Q: What is the target, and which two sequences does the work start from?
The target's sequence: MGYYEKGIALELAKKFQTTNPFEIAEHLKIHVFYKNLHPSIMGFYKNYEGNQYICINENLNAQEQIITCSHELGHCLMHKDVNTPFLRTNTFLSVDKFERQANLFAVELLVPDENWHAYATELITINAISKHTGIPEDLLLLKYKKLSRFLV
The starting binder's sequence: QVQLVESGGGLVQTGGSLRLSCAASGRTDRIFNMGWFRQAPGKEREFVSSIISFRGGTFYANSVKGRFTISRDNAKNTVYLQMNSLKAEDTAVYYCAATVKYNKRFSDPSYIDYWGQGTQVTVSS

A: The target is an IrrE N-terminal-like domain-containing protein from bacteria, possibly one domain of a longer chain. The binder is a nanobody, a single antibody domain that reaches its target mainly through three loops, CDR1, CDR2 and CDR3. Residues are numbered sequentially along each chain, not by an antibody scheme. Everything said here about structure or affinity is a likely but unverified prediction from a structural model, and none of it has been measured.

Q: What does the site on the target look like?

A: It is a mixed surface. Target residues F22, A62, I66 and L110 offer greasy patches, with Q65 among them. The strand V32 to Y34 offers backbone for hydrogen bonds, the loop residues T19, N20 and N61 are polar, and E58 and E26 carry negative charge. In the starting model, CDR1 of the binder uses D29, R30 and F32 around E58, N61 and A62. CDR2 places F54 on I66 and L110, while R55 hydrogen-bonds to T19 and to the backbone of L110. In CDR3, K101 pairs with E58, Y102 lies on F22, and K104 pairs with E26.

Q: Take Y to R at position 102, in CDR3. Is this design likely to gain or lose affinity for the target?

A: Likely to lose affinity, by a wide margin. Y102 packs against target F22 and its backbone hydrogen-bonds to Y34. With R102 the model cannot place the binder with confidence, so there are no new contacts to read. A plausible reason is that a charged, non-aromatic side chain is a poor partner for F22. The working design keeps Y102.

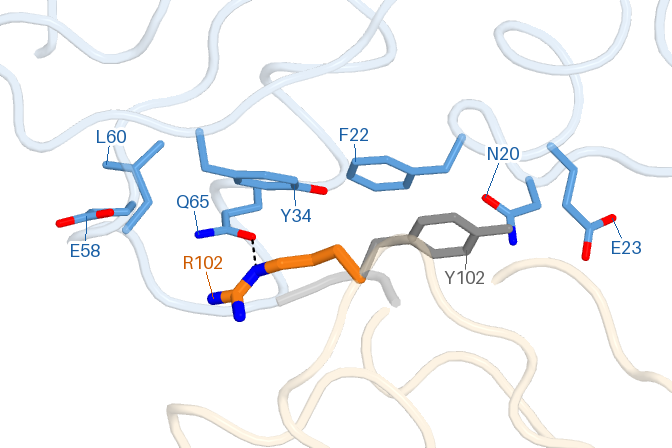
Close-up of Y102R, with the old side chain in gray, the new one in orange and target residues including F22, Y34 and Q65 in blue. These views use one predicted model apiece and draw its polar contacts as dashes; the text counts only contacts that most of the models share.

Q: Next, F to M at position 54 in CDR2, together with Y to R at position 102. Rate the pair as positive, negative or null for affinity.

A: Strongly negative, most likely. F54 packs on target I66 and L110, but the variant has no reliable pose to show what M54 does instead. Y102R alone is already predicted to be very damaging, so this result says little about methionine. The working design is unchanged.

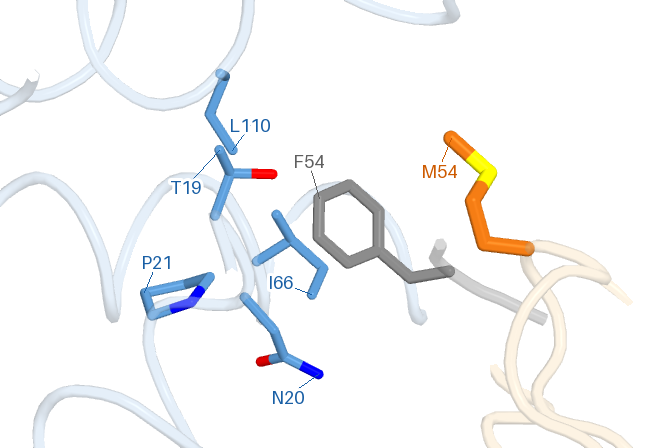
Close-up of F54M, laid onto the earlier design's pose, with target residues T19, N20, P21, I66 and L110.

Q: Now three substitutions: D to Q at position 29, R to F at position 30 and R to L at position 55. Do they render the binder less effective at binding the target?

A: Yes, much less effective, by prediction. D29 packs on N61 and shares a backbone-to-backbone hydrogen bond with A62, the R30 side chain bonds to the backbone of E58, and R55 bonds to T19 and L110. The model finds no trustworthy placement for the variant. Phenylalanine and leucine cannot make the side-chain hydrogen bonds of the arginines they replace, which may contribute, but the three effects cannot be separated. All three original residues stay.

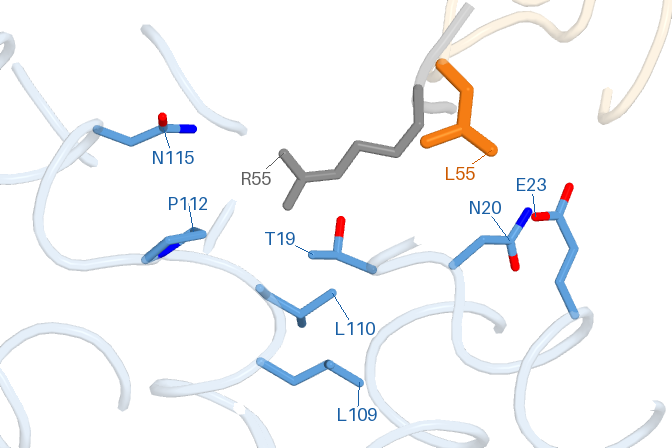
Close-up of R55L, laid onto the earlier design's pose, with target residues including T19, L110 and N115.

Q: Consider R to I at position 30, Y to G at position 102 and K to R at position 104. Does this set reduce how well the binder holds onto the target?

A: No, the hold is expected to become firmer. There are losses: I30 only grazes A62, R104 has no lasting contact where K104 paired with E26, and K101 lets go of E58. G102 gives up the packing on F22, yet its backbone now bonds to both Y34 and Q65. The neighboring N103 gains a side-chain hydrogen bond to the backbone of V32 and packs on V32 and Y34. Perhaps the small glycine lets N103 settle against the strand, though no single substitution can be credited. The working design now carries I30, G102 and R104.

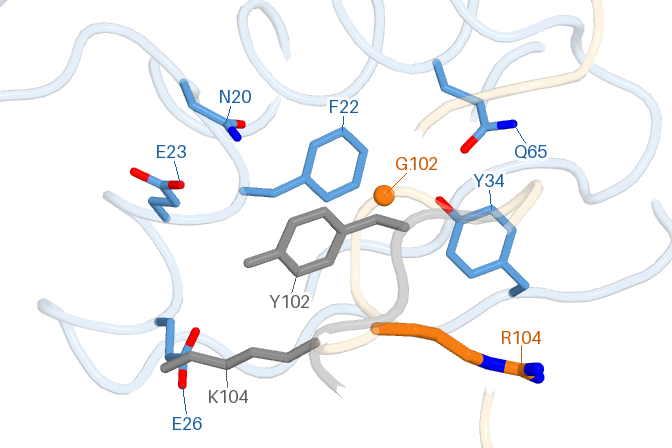
Close-up of Y102G and K104R, with target residues including F22, E26, Y34 and Q65.

Q: From there, K to Y at position 101, G to Y at position 102 and N to W at position 103. Is this design likely to gain or lose affinity?

A: Likely to lose affinity, heavily. The model no longer settles on a pose. Before the change, K101 packs on Y34, the G102 backbone bonds to Y34 and Q65, and N103 bonds to the V32 backbone. Three bulky aromatic residues in a row may simply crowd this stretch, but which one matters most is unknown. None is kept.

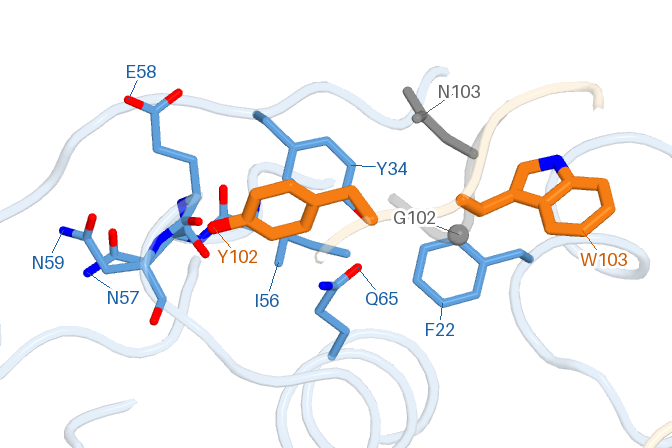
Close-up of N103W and G102Y, laid onto the earlier design's pose, with target residues including F22, Y34, E58 and Q65.

Q: What of F to N at position 32, G to L at position 102 and N to V at position 103? Positive, negative or null?

A: Negative, most likely, and severely so. F32 in CDR1 packs on F22, A62, Q65 and I66, a largely greasy patch that polar asparagine suits less well. V103 cannot form the side-chain hydrogen bond that N103 makes to V32. Either could contribute, but with the variant's pose uncertain, the contacts cannot settle it. The working design stands.

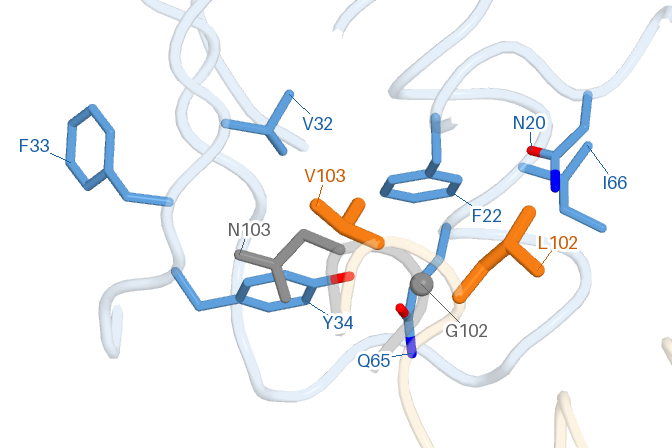
Close-up of N103V and G102L, laid onto the earlier design's pose, with target residues including F22, V32, Y34 and Q65.

Q: Then I to T at position 52, F to Y at position 54 and G to Y at position 102. Do these make the binder less effective?

A: Yes, far less effective, as modelled. Y102 regains F22 and bonds to E26, and R104 also pairs with E26. In exchange, N103 loses every contact with V32 and Y34. T52 loses I52's faint touch on N20 and E23, while Y54 still reaches I66. The new contacts around E26 may not repay what N103 gives up at the strand. All three substitutions are dropped.

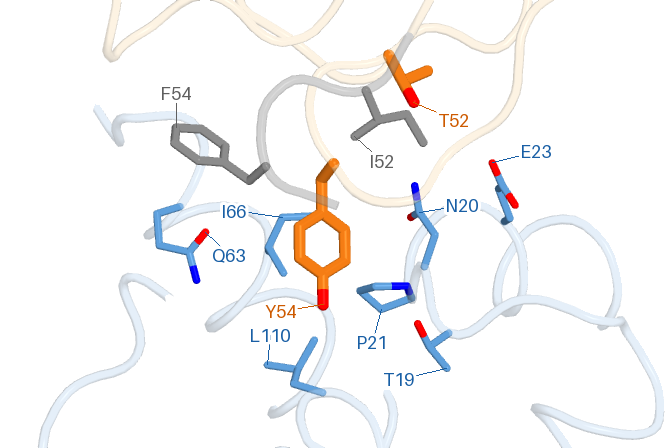
Close-up of F54Y and I52T, with target residues including N20, E23, Q63, I66 and L110.

Q: Does R to K at position 55 reduce how well the binder holds onto the target?

A: No, the hold is predicted to be about the same. R55 bonds to T19 and to the L110 backbone, and packs on I66 and L110. K55 keeps only the L110 bond. Both side chains are long and positively charged, which may be why the swap is tolerated. With no clear gain, R55 remains.

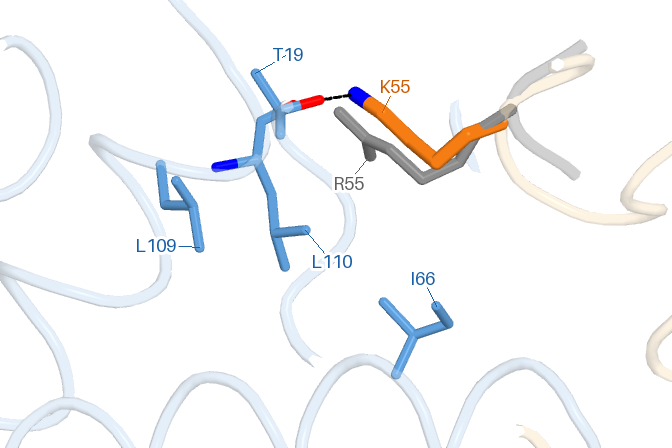
Close-up of R55K, with target residues T19, I66, L109 and L110.

Q: Now F to T at position 32 with I to W at position 52. Likely to gain or lose affinity?

A: Likely to gain affinity. T32 keeps only A62 of the four target residues F32 packed on. W52, by contrast, packs on N20 and E23 and hydrogen-bonds to E23, where I52 scarcely made contact. Tryptophan is large and can also hydrogen-bond, so it may offset the loss in CDR1, but the pair is not separated. Both T32 and W52 join the working design.

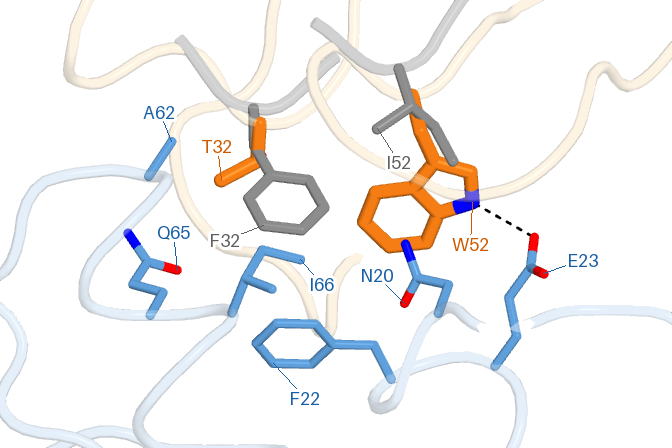
Close-up of F32T and I52W, with target residues including N20, F22, E23, A62 and I66.

Q: Rate G to Y at position 102, made on its own, as positive, negative or null.

A: Positive, most likely. Y102 packs on F22, A62, Q65 and I66 while keeping the backbone bonds to Y34 and Q65 that G102 made. R55 also regains T19, and K101 pairs with E58 again. A broad aromatic ring suits this greasy patch, which the smaller T32 may leave more open. Y102 is carried forward.

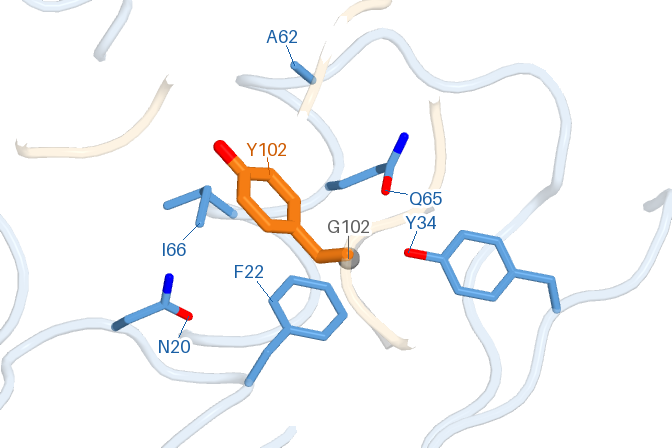
Close-up of G102Y, with target residues N20, F22, Y34, A62, Q65 and I66.

Q: Do T to H at position 32 and W to Q at position 52 render the binder less effective?

A: Yes, much less effective, most likely. H32 only brushes A62 and Q65, and Q52 only brushes N20 and E23. Y102 loses both its packing and its backbone bond at Q65, and I30 comes away from N61. Glutamine lacks tryptophan's broad aromatic surface, a possible factor, though histidine arrives at the same time. T32 and W52 stay.

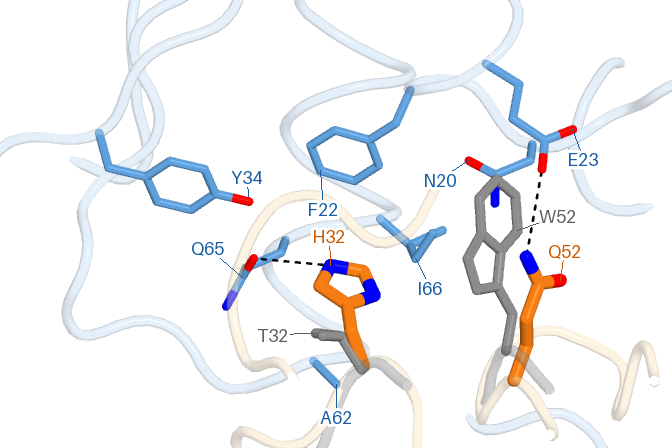
Close-up of T32H and W52Q, with target residues including N20, E23, A62 and Q65.

Q: With I to R at position 30, N to T at position 33 and F to Y at position 54, is the hold on the target reduced?

A: Yes, the hold is expected to be reduced, plainly but not drastically. R30 trades packing on N61 for light touches, and position 33 has no steady contact before or after. Y54 loses T19 but gains a backbone bond to N20. Elsewhere, Y102 loses its backbone bond to Q65, and R105 its salt bridge with E26. Those two losses may account for the drop, but the contacts do not say which substitution causes them. None is adopted.

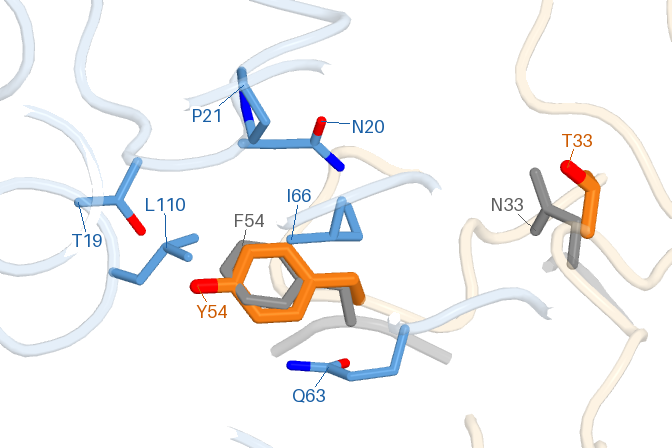
Close-up of F54Y and N33T, with target residues including T19, N20, I66 and L110.

Q: And I to R at position 30 alone: likely to gain or lose affinity?

A: Likely neither; affinity probably holds. I30 packs on N61, while R30 touches N61 and A62 only lightly. The position probably lies at the edge of the contact, where the kind of side chain matters little. I30 stays for now.

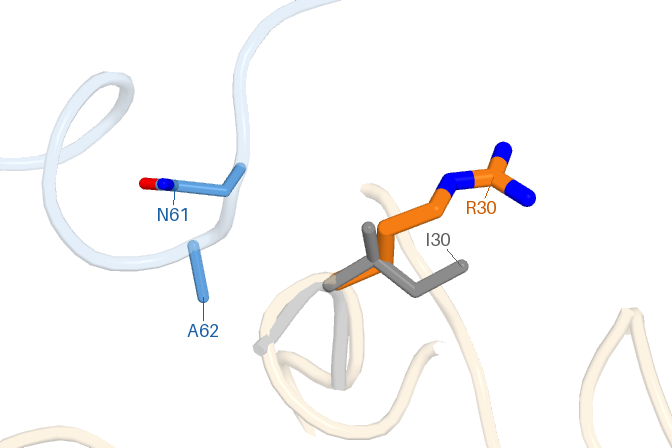
Close-up of I30R, with target residues N61 and A62.

Q: Rate D to S at position 29, R to P at position 55 and V to L at position 100.

A: Strongly negative, most likely. S29 keeps the backbone bond to A62 but loses the packing on N61. L100 keeps V100's backbone bond to Q65. P55 loses the bonds to T19 and L110 and packs on N20 instead. Proline's side chain cannot hydrogen-bond, so position 55 is a reasonable suspect, but not an isolated one. The working design is unchanged.

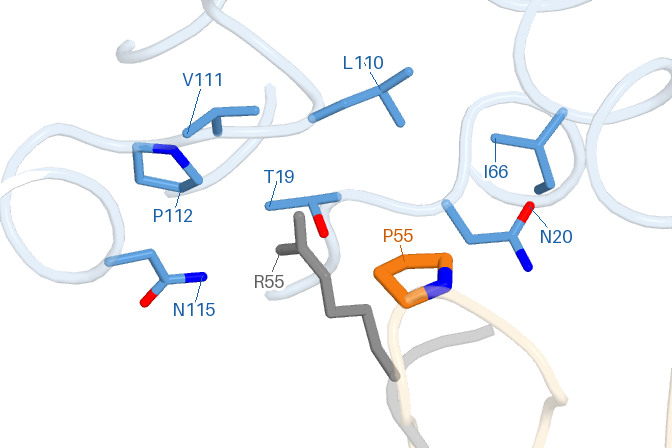
Close-up of R55P, with target residues including T19, N20, I66 and L110.

Q: Do I to R at position 30, W to I at position 52 and F to Y at position 54 make the binder less effective?

A: No, more effective, by prediction. Y54 keeps F54's packing on T19, N20, I66 and L110 and adds hydrogen bonds to the side chain and backbone of T19. Tyrosine pairs an aromatic ring with a polar hydroxyl, which fits a spot that is part greasy, part polar. I52 gives up most of W52's contact, R30 touches lightly, and K101 loses E58, so the gain comes despite some losses. R30 alone is predicted neutral, but Y54 and I52 are not separated. All three enter the working design.

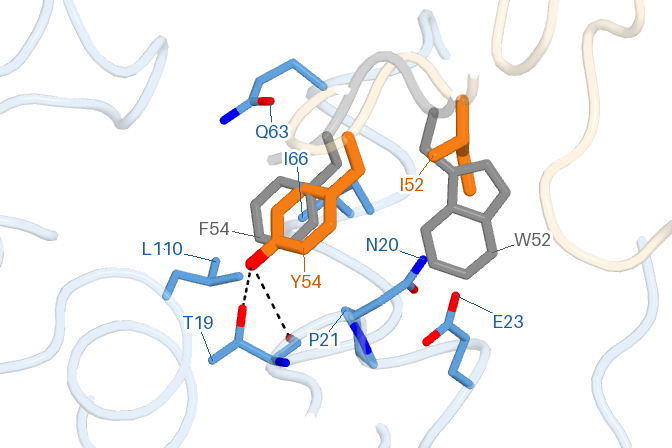
Close-up of F54Y and W52I, with target residues including T19, N20, E23, I66 and L110.

Q: Does the set of R to K at position 27, D to E at position 29 and K to R at position 101 reduce the hold?

A: No, the hold is probably unaffected. E29 repeats D29's contacts, as might be expected of another acid. R101 keeps the packing on Y34 and adds a salt bridge with E58, while K27 loses a faint touch on N61. The extra salt bridge brings no visible benefit in this combination. The working design keeps R27, D29 and K101.

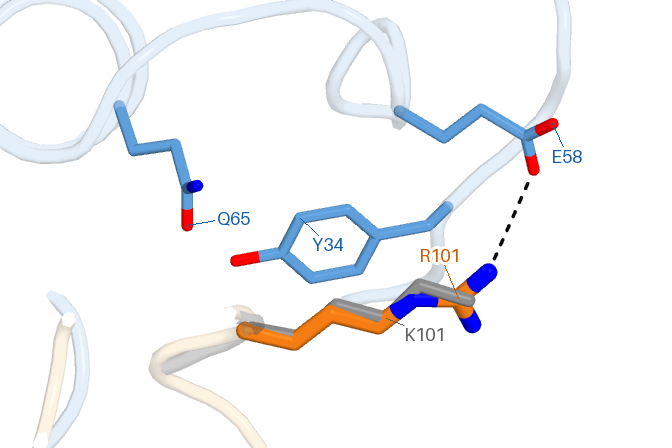
Close-up of K101R, with target residues Y34, E58 and Q65.

Q: Finally, K to R at position 101, Y to N at position 102 and R to F at position 105. Likely to gain or lose affinity?

A: Likely to lose affinity, by a large amount. N102 still packs on F22 and its side chain bonds to Q65, but it loses A62 and I66 and the backbone bond to Q65. Y54 also loses T19. R101 again pairs with E58, and F105 just grazes E26. Asparagine is too small to cover what tyrosine covers, a likely contributor, though F105 changes too. Nothing is carried forward.

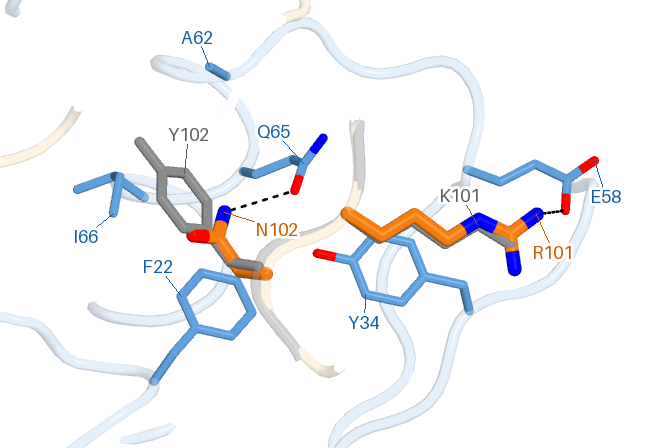
Close-up of Y102N and K101R, with target residues including F22, Y34, E58, A62 and I66.

Q: Which design is the overall best, and how does it differ from the start?

A: It is the one that takes R30, I52 and Y54 on top of T32, Y102 and R104. Positions 30, 52 and 102 have returned to their starting residues, so the net changes are F to T at position 32, F to Y at position 54 and K to R at position 104. It is predicted to bind far better than the start, with a confidently modelled interface.
The final binder's sequence: QVQLVESGGGLVQTGGSLRLSCAASGRTDRITNMGWFRQAPGKEREFVSSIISYRGGTFYANSVKGRFTISRDNAKNTVYLQMNSLKAEDTAVYYCAATVKYNRRFSDPSYIDYWGQGTQVTVSS

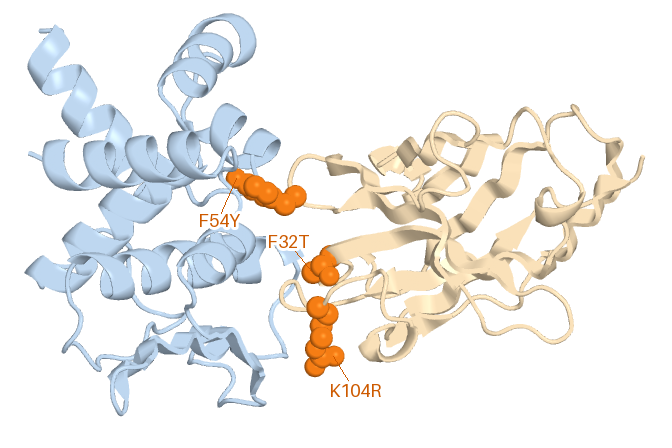
The whole final complex, with the target in pale blue, the binder in pale orange and the side chains that differ from the start as orange spheres.

Q: What does this target want from a binder?

A: The predictions favor a broad aromatic at position 102, over F22, A62, Q65 and I66. Tyrosine beats glycine there once T32 and W52 are present, although a set that included glycine improved the original design, so the neighbors matter. Arginine is strongly disfavored, and leucine and asparagine appear only in sets that fail.

Position 54 favors an aromatic that reaches I66 and L110. Tyrosine can add bonds to T19, but it sits in two losing sets as well as a winning one, so its benefit depends on context. Position 55 wants a long, positively charged side chain: lysine roughly matches arginine, while leucine and proline occur only in failing sets. Position 103 favors asparagine, which bonds to the V32 backbone; tryptophan and valine both appear in failures.

At position 29 an acid looks safe, and at position 101 lysine and arginine look interchangeable. Position 30 accepts arginine or isoleucine about equally. Threonine at position 32 works in the final design, but its own share is unproven, and position 52 has no clear single preference.

What to avoid, with due doubt where changes came together, is charge against F22, crowding the tip of CDR3 with bulky residues, and giving up the hydrogen bonds to T19, L110 and the V32 strand. New contacts near E26 do not reliably make up for such losses.